The starting design is a 93-residue helical minibinder that lies against adenylate kinase from Actinacidiphila oryziradicis, mainly through its fourth and fifth helices. All structures and outcomes here come from computational prediction, and real binding may differ.

Target sequence: MPSLSPRVLVAGSSDAERGARADRLARFFRVPHLSVCEVIRDHAAPSAKDAPVLRVVAARLVDSPGYVIDAAPRTLAEAAAVDGLLASLAVPADLVVHLRSDEPPGVVIGYYQARGTLAQFLPGTDDEAIVASVKRALLNRKARAVHP

Starting binder sequence: MKIDFEKLKKAKDASEAYEILKESLSLSVAENVEIYEQFVASTGGKPSIEALDGFLIIAMKLNERASERGKPKEQKQAKSFIRKVLKKLEELQ

Here is the predicted structure of the unmutated complex.
Amino acid sequence: MPSLSPRVLVAGSSDAERGARADRLARFFRVPHLSVCEVIRDHAAPSAKDAPVLRVVAARLVDSPGYVIDAAPRTLAEAAAVDGLLASLAVPADLVVHLRSDEPPGVVIGYYQARGTLAQFLPGTDDEAIVASVKRALLNRKARAVHP
Amino acid sequence: MKIDFEKLKKAKDASEAYEILKESLSLSVAENVEIYEQFVASTGGKPSIEALDGFLIIAMKLNERASERGKPKEQKQAKSFIRKVLKKLEELQ
């Protein structure tokens, strides 16, 4: 099988469940797993609190074509800032994996839906189903690169 | 282009450093690396963390530009610049 380097954000659920899922996905695809407890609020004008996140993300991703990041942006600005950071490293996300709950989806989930990168799963979903969705998203990116 | 190195040395955070540096985005990756090396030299090899964070933002934006333009050689240069700044940040910790 050719080497796969998917670019995945994992959102929703508890921190522990999200992190465990992200770790398993990262190990399956052999890509870095980053857990981002604090997310940047403005990529173009980061605060002093944002600088350590910028350094960690850049250090881990400058040489990696793929990743799994578990992050919990709480606002549209934070979600957009994460997207901007990944774009600045030339590795925009292929898929946002949302481990949905019974709660109505917030504005951040709507943001990812509008961008067409969201896939939603119940928290008990087997890794195989999530892996399949990640593979489809990666294959769609690679198909676009062949037929520009 | 003349970046105000004395103002950059006094930048209080990454945001202020980036604002001082951002006009350099009109220049090539190589020209930005030259500005970086000149600045580092002006500090006696010990630039502030805040200034380095500003250069990191510049390097990342240059990488994004190279990717958008489909210029793989330029992108390699921008990634090398990112690595250079990250290495300096690591050395000063």
């Amino acid at each position: 099988m050719p080497s796969l380097s998917p670019r995945v954000l994992v959102a929703g659920s508890s921190d522990a469940e999200r992190g465990a899922r992200a770790d398993r996905l990262a190990r399956f695809f052999r890509v870095p797993h980053l857990s981002v407890c604090e997310v940047i609020r403005d990529h173009a004008a980061p605060s002093a609190k944002d600088a350590p996140v910028l350094r960690v993300v850049a250090a881990r991703l400058v040489d990696s074509p793929g990743y799994v990041i578990d992050a919990a942006p709480r606002t549209l600005a934070e979600a957009a800032a994460v997207d901007g950071l990944l774009a600045s490293l030339a590795v925009p996300a292929d898929l946002v994996v949302h481990l949905r709950s019974d709660e109505p989806p917030g504005v951040v989930i709507g943001y990812y839906q509008a961008r067409g990168t969201l896939a939603q799963f119940l928290p008990g979903t087997d890794d195989e189903a999530i892996v399949a969705s990640v593979k489809r998203a990666l294959l769609n990116r690679k198909a676009r690169a062949v037929h520009p | 282009m003349k970046i105000d190195f004395e103002k950059l040395k006094k930048a209080k955070d990454a945001s202020e450093a980036y604002e001082i540096l951002k006009e350099s985005l009109s220049l090539s990756v190589a020209e930005n690396v030259e500005i970086y090396e000149q600045f580092v030299a002006s500090t006696g090899g010990k630039p502030s963390i805040e200034a380095l964070d500003g250069f990191l933002i510049i390097a990342m934006k240059l990488n994004e530009r190279a990717s958008e333009r489909g210029k793989p050689k330029e992108q390699k240069q921008a990634k090398s610049f990112i690595r250079k700044v990250l290495k300096k940040l690591e050395e000063l910790q």

On binder helix 4, Asp53 forms a salt bridge with target Arg55, and Leu56 rests against the same arginine. Ile57 meets target Pro46 and Leu54, Met60 covers Ser88 and Leu89, Asn63 hydrogen-bonds to the Leu89 backbone, and Glu64 lies against Ala87 and Ser88. On helix 5, Lys79, Ile82 and Arg83 surround target Val62, with Arg83 also pairing with Asp63. Binder Leu86 sits on target Ala58 and Ala59, and binder Leu89 on Arg55. From helix 2, Ser15 and Tyr18 reach the target loop from Ala44 to Pro46.

Round 1 introduces Glu64Gln and Leu89Asn, which presumably make the binder superior to the starting design in binding the target. The pose shifts, and binder residue 64, now uncharged, moves from target Ala87 and Ser88 to Ala90 and Val91. Asn89 keeps the leucine's contact with target Arg55, while binder Ser15 loses its backbone hydrogen bond to Pro46. A neutral amide may suit the uncharged patch at 64 better than a carboxylate, although the two edits are not separated. Both enter the working design.

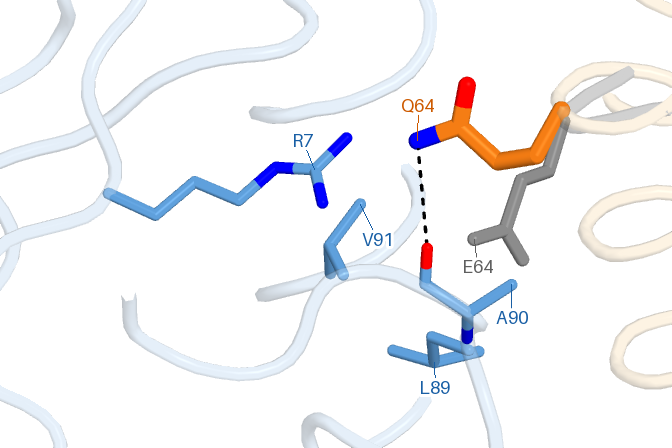
Glu64Gln near target Arg7, Leu89, Ala90 and Val91, with the old side chain in gray, the new one in orange and target residues in blue. In every panel, a dashed line is a polar contact in that particular model; the text counts only contacts that most of the models share.

Round 2 tests Tyr36Phe, Met60Leu and Lys71Leu. Should the binder carry these, its predicted affinity will fall. Binder residues 36 and 71 have no steady target contact before or after. In a shifted pose, Leu60 lies on target Ser88 and Leu89 where methionine met Ala58 and Leu89, and the binder's Leu56 and Gln64 lose Ala58 and Ala90, respectively. These changes do not single out a cause, and none of the edits is kept.

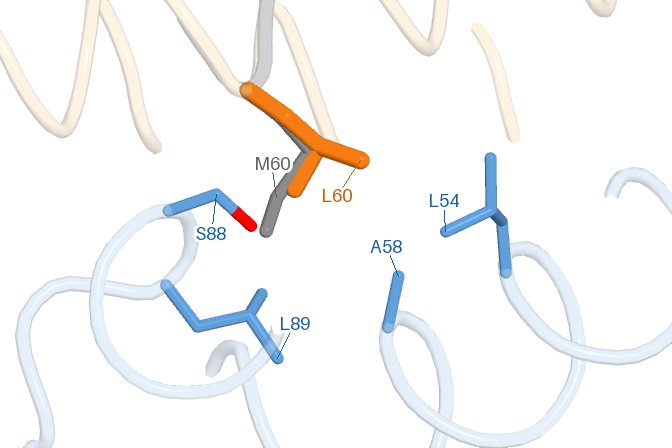
Met60Leu among target Leu54, Ala58, Ser88 and Leu89.

For Ala14Ile, Ser15Ala and Ser67Ala in round 3, the model expects binding to rise. None of the old residues touched the target steadily. Ile14 now reaches from helix 2 to target Pro46, Ser47 and Ala51, while Ala15 grazes Pro46 and Ala67 grazes Ala90. As the pose adjusts, binder Ile57 regains Pro46, Met60 regains Ser88, and Asn63 hydrogen-bonds to the Ser88 backbone. The larger hydrophobic side chain at 14 plausibly helps by covering nonpolar surface that alanine could not reach, but the gain belongs to the set. All three are carried forward.

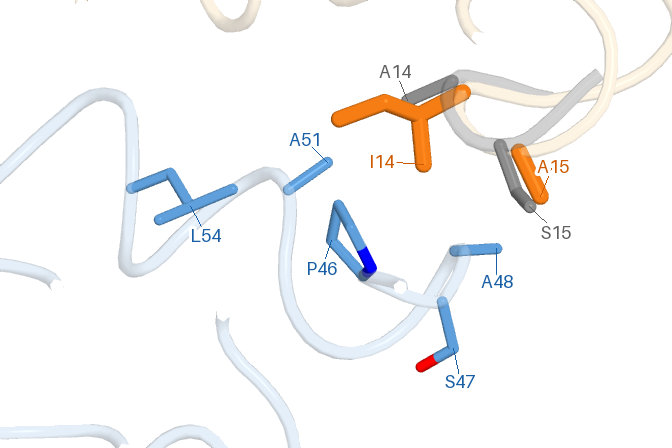
Ala14Ile and Ser15Ala beside target Pro46, Ser47, Ala48, Ala51 and Leu54.

Round 4 applies Ala15Glu and Ala67Val, which presumably leave the binder far inferior to the working design in binding the target. Both larger residues lose the light contacts the alanines made with target Pro46 and Ala90. The pose moves, taking binder Ile14 off Pro46 and Ser47 and toward Lys49, and Ile57 also leaves Pro46. Added bulk or charge may keep the binder from settling against this loop. The alanines stay.

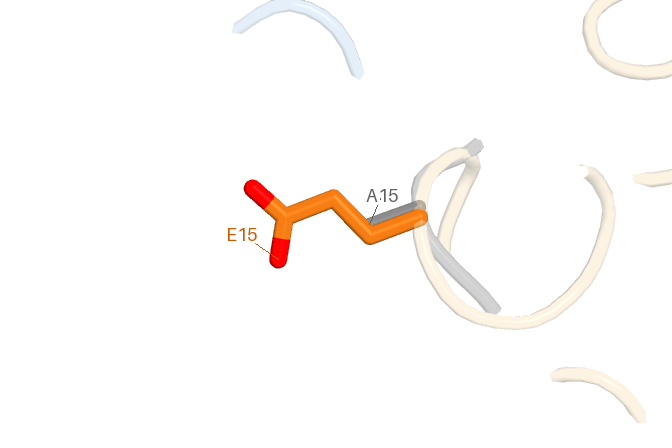
Ala15Glu, with no target residue close enough to be drawn.

If the binder takes Ile14Thr, Tyr18Met and Ile82Leu in round 5, its affinity is predicted to drop. Thr14 keeps target Ala51 but exchanges Pro46 and Ser47 for Ala48. Met18 skims Ala48 where tyrosine skimmed Ala44, and Leu82 adds target Leu89 to its Val62 contact. Binder Asn63 loses its hydrogen bond, and Lys79 leaves Val62. A shorter, more polar residue at 14 may cover the proline less well, though the other edits could contribute. The working design is unchanged.

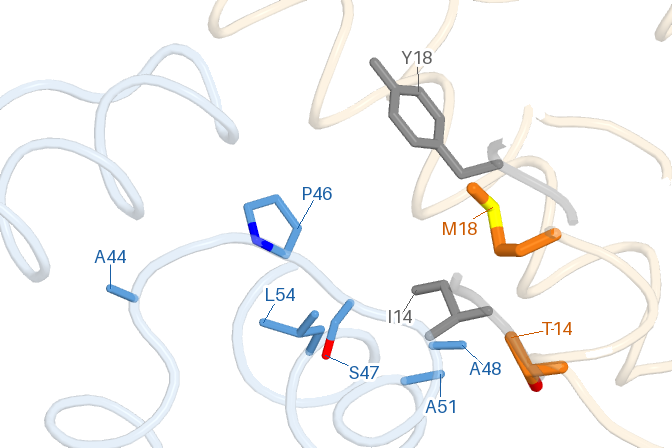
Ile14Thr and Tyr18Met near target Ala44, Pro46, Ser47, Ala48, Ala51 and Leu54.

Round 6 pairs Ile14Val with Arg83Asn, and the model expects binding to fall sharply. Val14 gives up the isoleucine's contacts and only brushes target Leu54. Asn83, short and neutral, loses the salt bridge to target Asp63 and just grazes Val62. The binder shifts, and Ile57 again leaves Pro46. Valine and threonine both fail to hold that proline from position 14, suggesting that reach matters, but the lost charge pair may be equally important. Neither edit is retained.

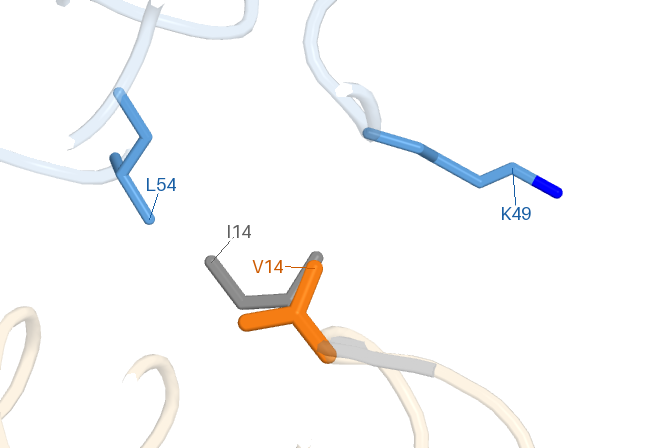
Ile14Val near target Lys49 and Leu54.

In round 7, Asp53Glu and Leu86Ile presumably make the design a much poorer binder than the working design. No reliable placement is found, so the new contacts are unknown. Previously, binder Asp53 paired with target Arg55, and Leu86 lay across Arg55, Ala58 and Ala59. Glutamate keeps the charge but adds length, and isoleucine moves the branch closer to the backbone. This face of the target helix may therefore demand a particular shape from at least one of them. Both edits are dropped.

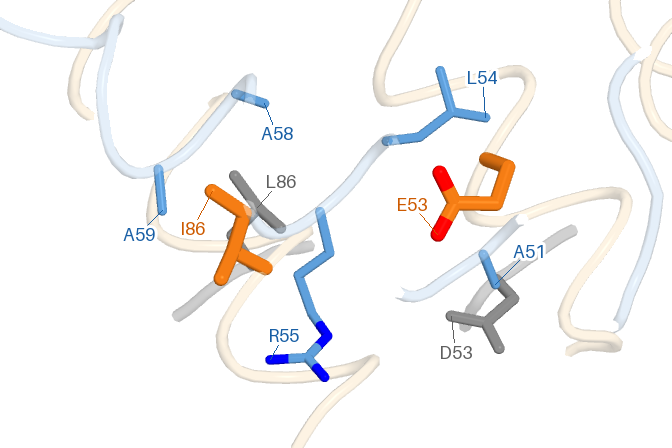
Leu86Ile and Asp53Glu beside target Ala51, Leu54, Arg55, Ala58 and Ala59.

Should the binder carry Leu56Ser and Met60Thr, the edits of round 8, its computed affinity will fall steeply. Again the complex cannot be modelled with confidence. Binder Leu56 had rested on target Arg55, and Met60 on Ser88 and Leu89. Small hydroxyl-bearing residues probably strip too much nonpolar surface from the middle of helix 4, and the working design keeps its larger ones.

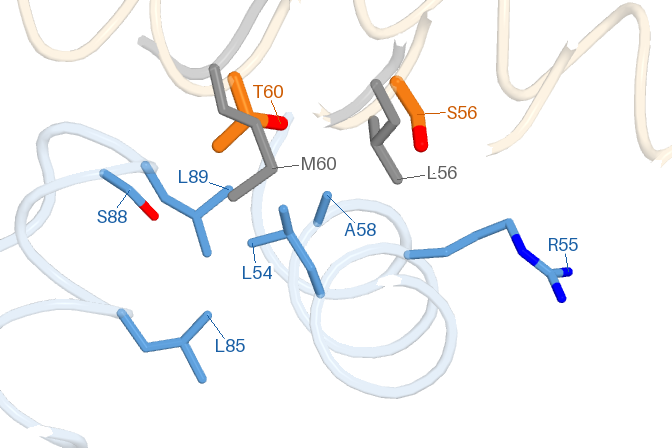
Met60Thr and Leu56Ser among target Leu54, Arg55, Ala58, Leu85, Ser88 and Leu89.

For round 9, with Asp13Leu, Ile57Leu and Ile82Met, the model expects much weaker binding. It gives no dependable pose. Binder Asp13, in a loop, had only grazed target Ala48, whereas Ile57 met Pro46 and Ile82 met Val62. Both isoleucine replacements remain hydrophobic, so the compact branched shape may matter, although the loss of the loop aspartate cannot be excluded. The set is discarded.

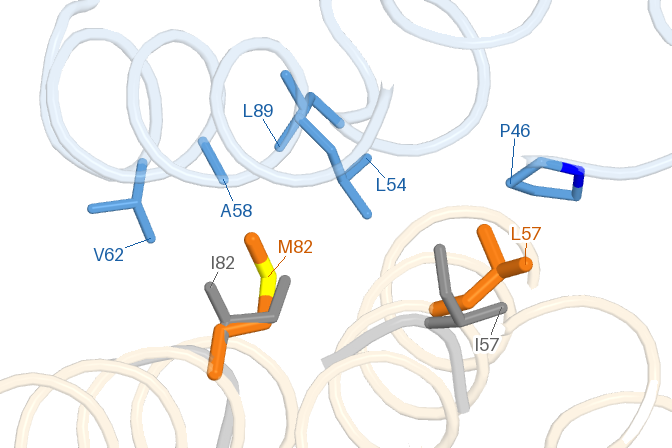
Ile82Met and Ile57Leu near target Pro46, Leu54, Ala58, Val62 and Leu89.

Round 10 makes Tyr18Arg and Met60Asp, which presumably leave the binder far behind the working design in affinity. Its position on the target becomes uncertain. Binder Tyr18 had made only slight contact with target Ala44, but Met60 had covered Ser88 and Leu89. Burying a short carboxylate against a leucine is generally costly, making Asp60 the likelier cause, in line with the threonine variant. Neither edit is adopted.

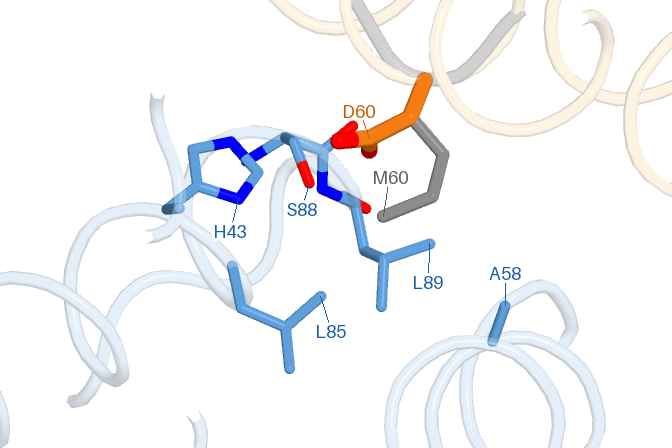
Met60Asp among target His43, Ala58, Leu85, Ser88 and Leu89.

With Ser42Glu and Met60Leu in round 11, the binder's predicted affinity rises. Residue 42, on binder helix 3, makes no steady target contact in either form. Leu60 keeps the methionine's contacts with target Ser88 and Leu89, and binder Ile49 gains Arg55. Leucine may fill this site with less flexibility, but it also appeared in the weaker round 2 variant, so any benefit seems to depend on the accompanying residues. Both edits join the working design.

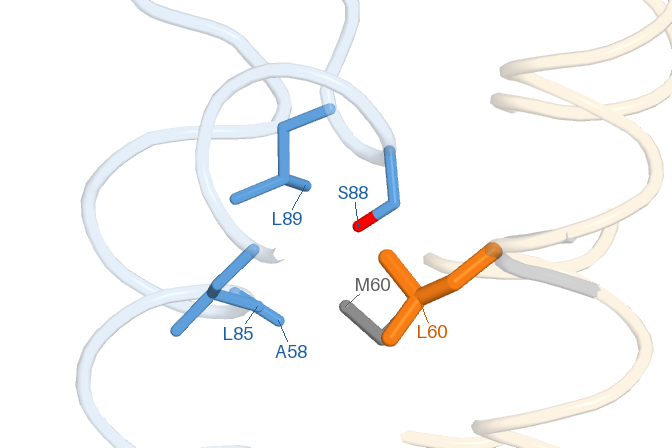
Met60Leu beside target Ala58, Leu85, Ser88 and Leu89.

For Gln75Tyr and Ile82Met in round 12, the model expects a large loss of binding. No trustworthy complex emerges. On binder helix 5, Gln75 had lightly touched target Ala90, and Ile82 had rested on Val62. Met82 has now appeared twice with this result, which suggests that a long, unbranched chain fits poorly there, though it is never tested alone. Both edits are set aside.

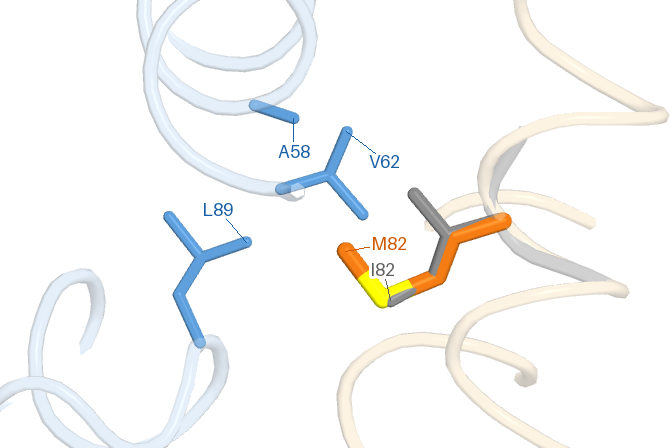
Ile82Met near target Ala58, Val62 and Leu89.

Round 13 brings Ser26Gly and Asn89Ile, which presumably put the binder on par with the working design in binding the target. Binder residue 26, on helix 2, has no steady contact either way. Ile89 presses on target Arg55, which asparagine had come to touch only lightly. Binder Ile57 gains Leu54, but Ile49 loses Arg55. The changes may offset one another, and position 89 appears to accept polar or nonpolar residues. The working design stands.

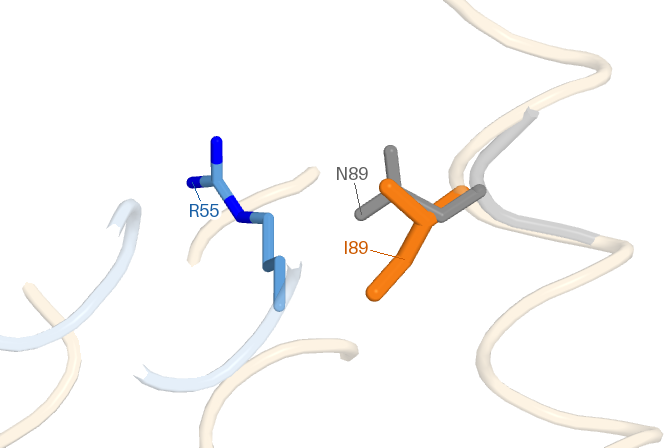
Asn89Ile beside target Arg55.

Should the binder carry Gln64Glu and Lys71Leu, as in round 14, its modelled affinity will fall markedly. Binder Gln64 lay against target Ala87 and Ser88, whereas Glu64 meets Ala90 and forms a salt bridge with Arg7. Loop residue 71 still makes no steady contact. The new charge pair may not repay the cost of removing water from a carboxylate near uncharged surface, which would agree with round 1. Neither edit is kept.

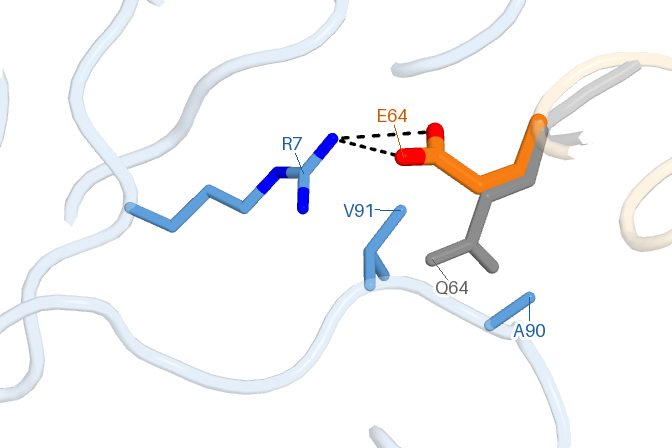
Gln64Glu near target Arg7, Ala90 and Val91.

For Met1Ser, Lys71Leu and Pro72Thr in round 15, the model expects binding to hold. These binder residues, at the N-terminus and around the start of helix 5, have no steady target contact before or after. Leu71 is tolerated in this combination, which points to Glu64 as the likelier cause of the decline in round 14. The edits are not carried forward.

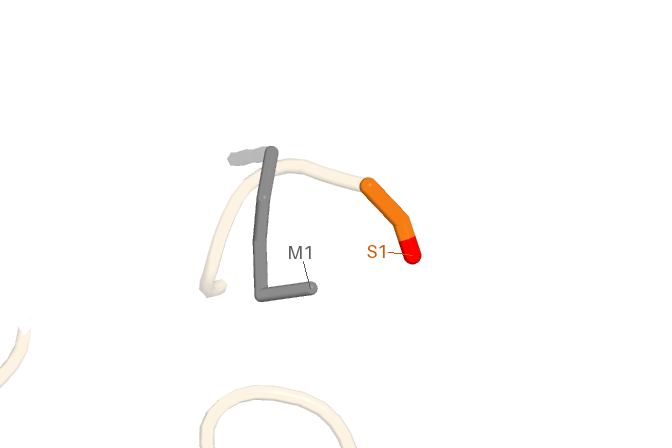
Met1Ser, with no target residue near enough to be shown.

The best design overall is that of round 11, carrying Ala14Ile, Ser15Ala, Ser42Glu, Met60Leu, Glu64Gln, Ser67Ala and Leu89Asn. It is predicted to bind far better than the starting design, and its interface is modelled with confidence.

Final binder sequence: MKIDFEKLKKAKDIAEAYEILKESLSLSVAENVEIYEQFVAETGGKPSIEALDGFLIIALKLNQRAAERGKPKEQKQAKSFIRKVLKKNEELQ

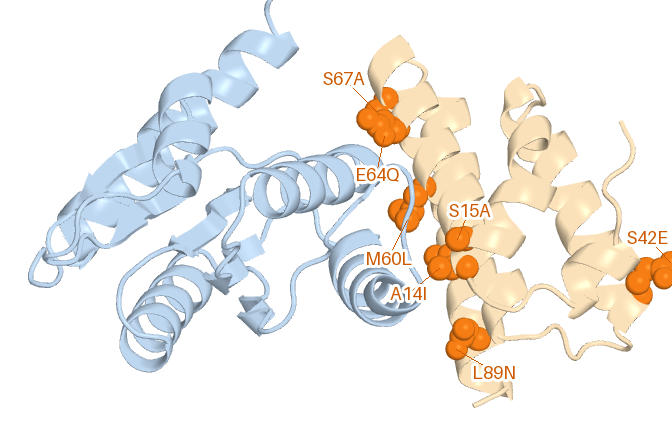
The final complex, with the target in pale blue, the binder in pale orange and side chains that differ from the start as orange spheres.

For this target, the predictions favor a fitted hydrophobic face with charge pairs at its edges, although every inference rests on grouped edits. Binder Ile14 and Ile57 cover target Pro46, Ile49 and Leu56 lie along Arg55, and Leu86 spans Arg55, Ala58 and Ala59. Position 60 appears to need leucine or methionine against target Ser88 and Leu89, and position 82 does best with isoleucine against Val62, alongside binder Lys79. The favored polar contacts join binder Asp53 to target Arg55, Arg83 to Asp63, and Asn63 to the Ser88 backbone, with neutral glutamine at binder position 64 and small alanines at 15 and 67.

The predictions disfavor shorter residues at binder position 14, small polar or acidic ones at 56 or 60, methionine at 82, loss of Arg83 and added bulk at 15 or 67. They also disfavor glutamate at 64, even when it gains a salt bridge. Conservative swaps at 53, 57 and 86 warrant caution, since each belongs to a variant with much weaker predicted binding.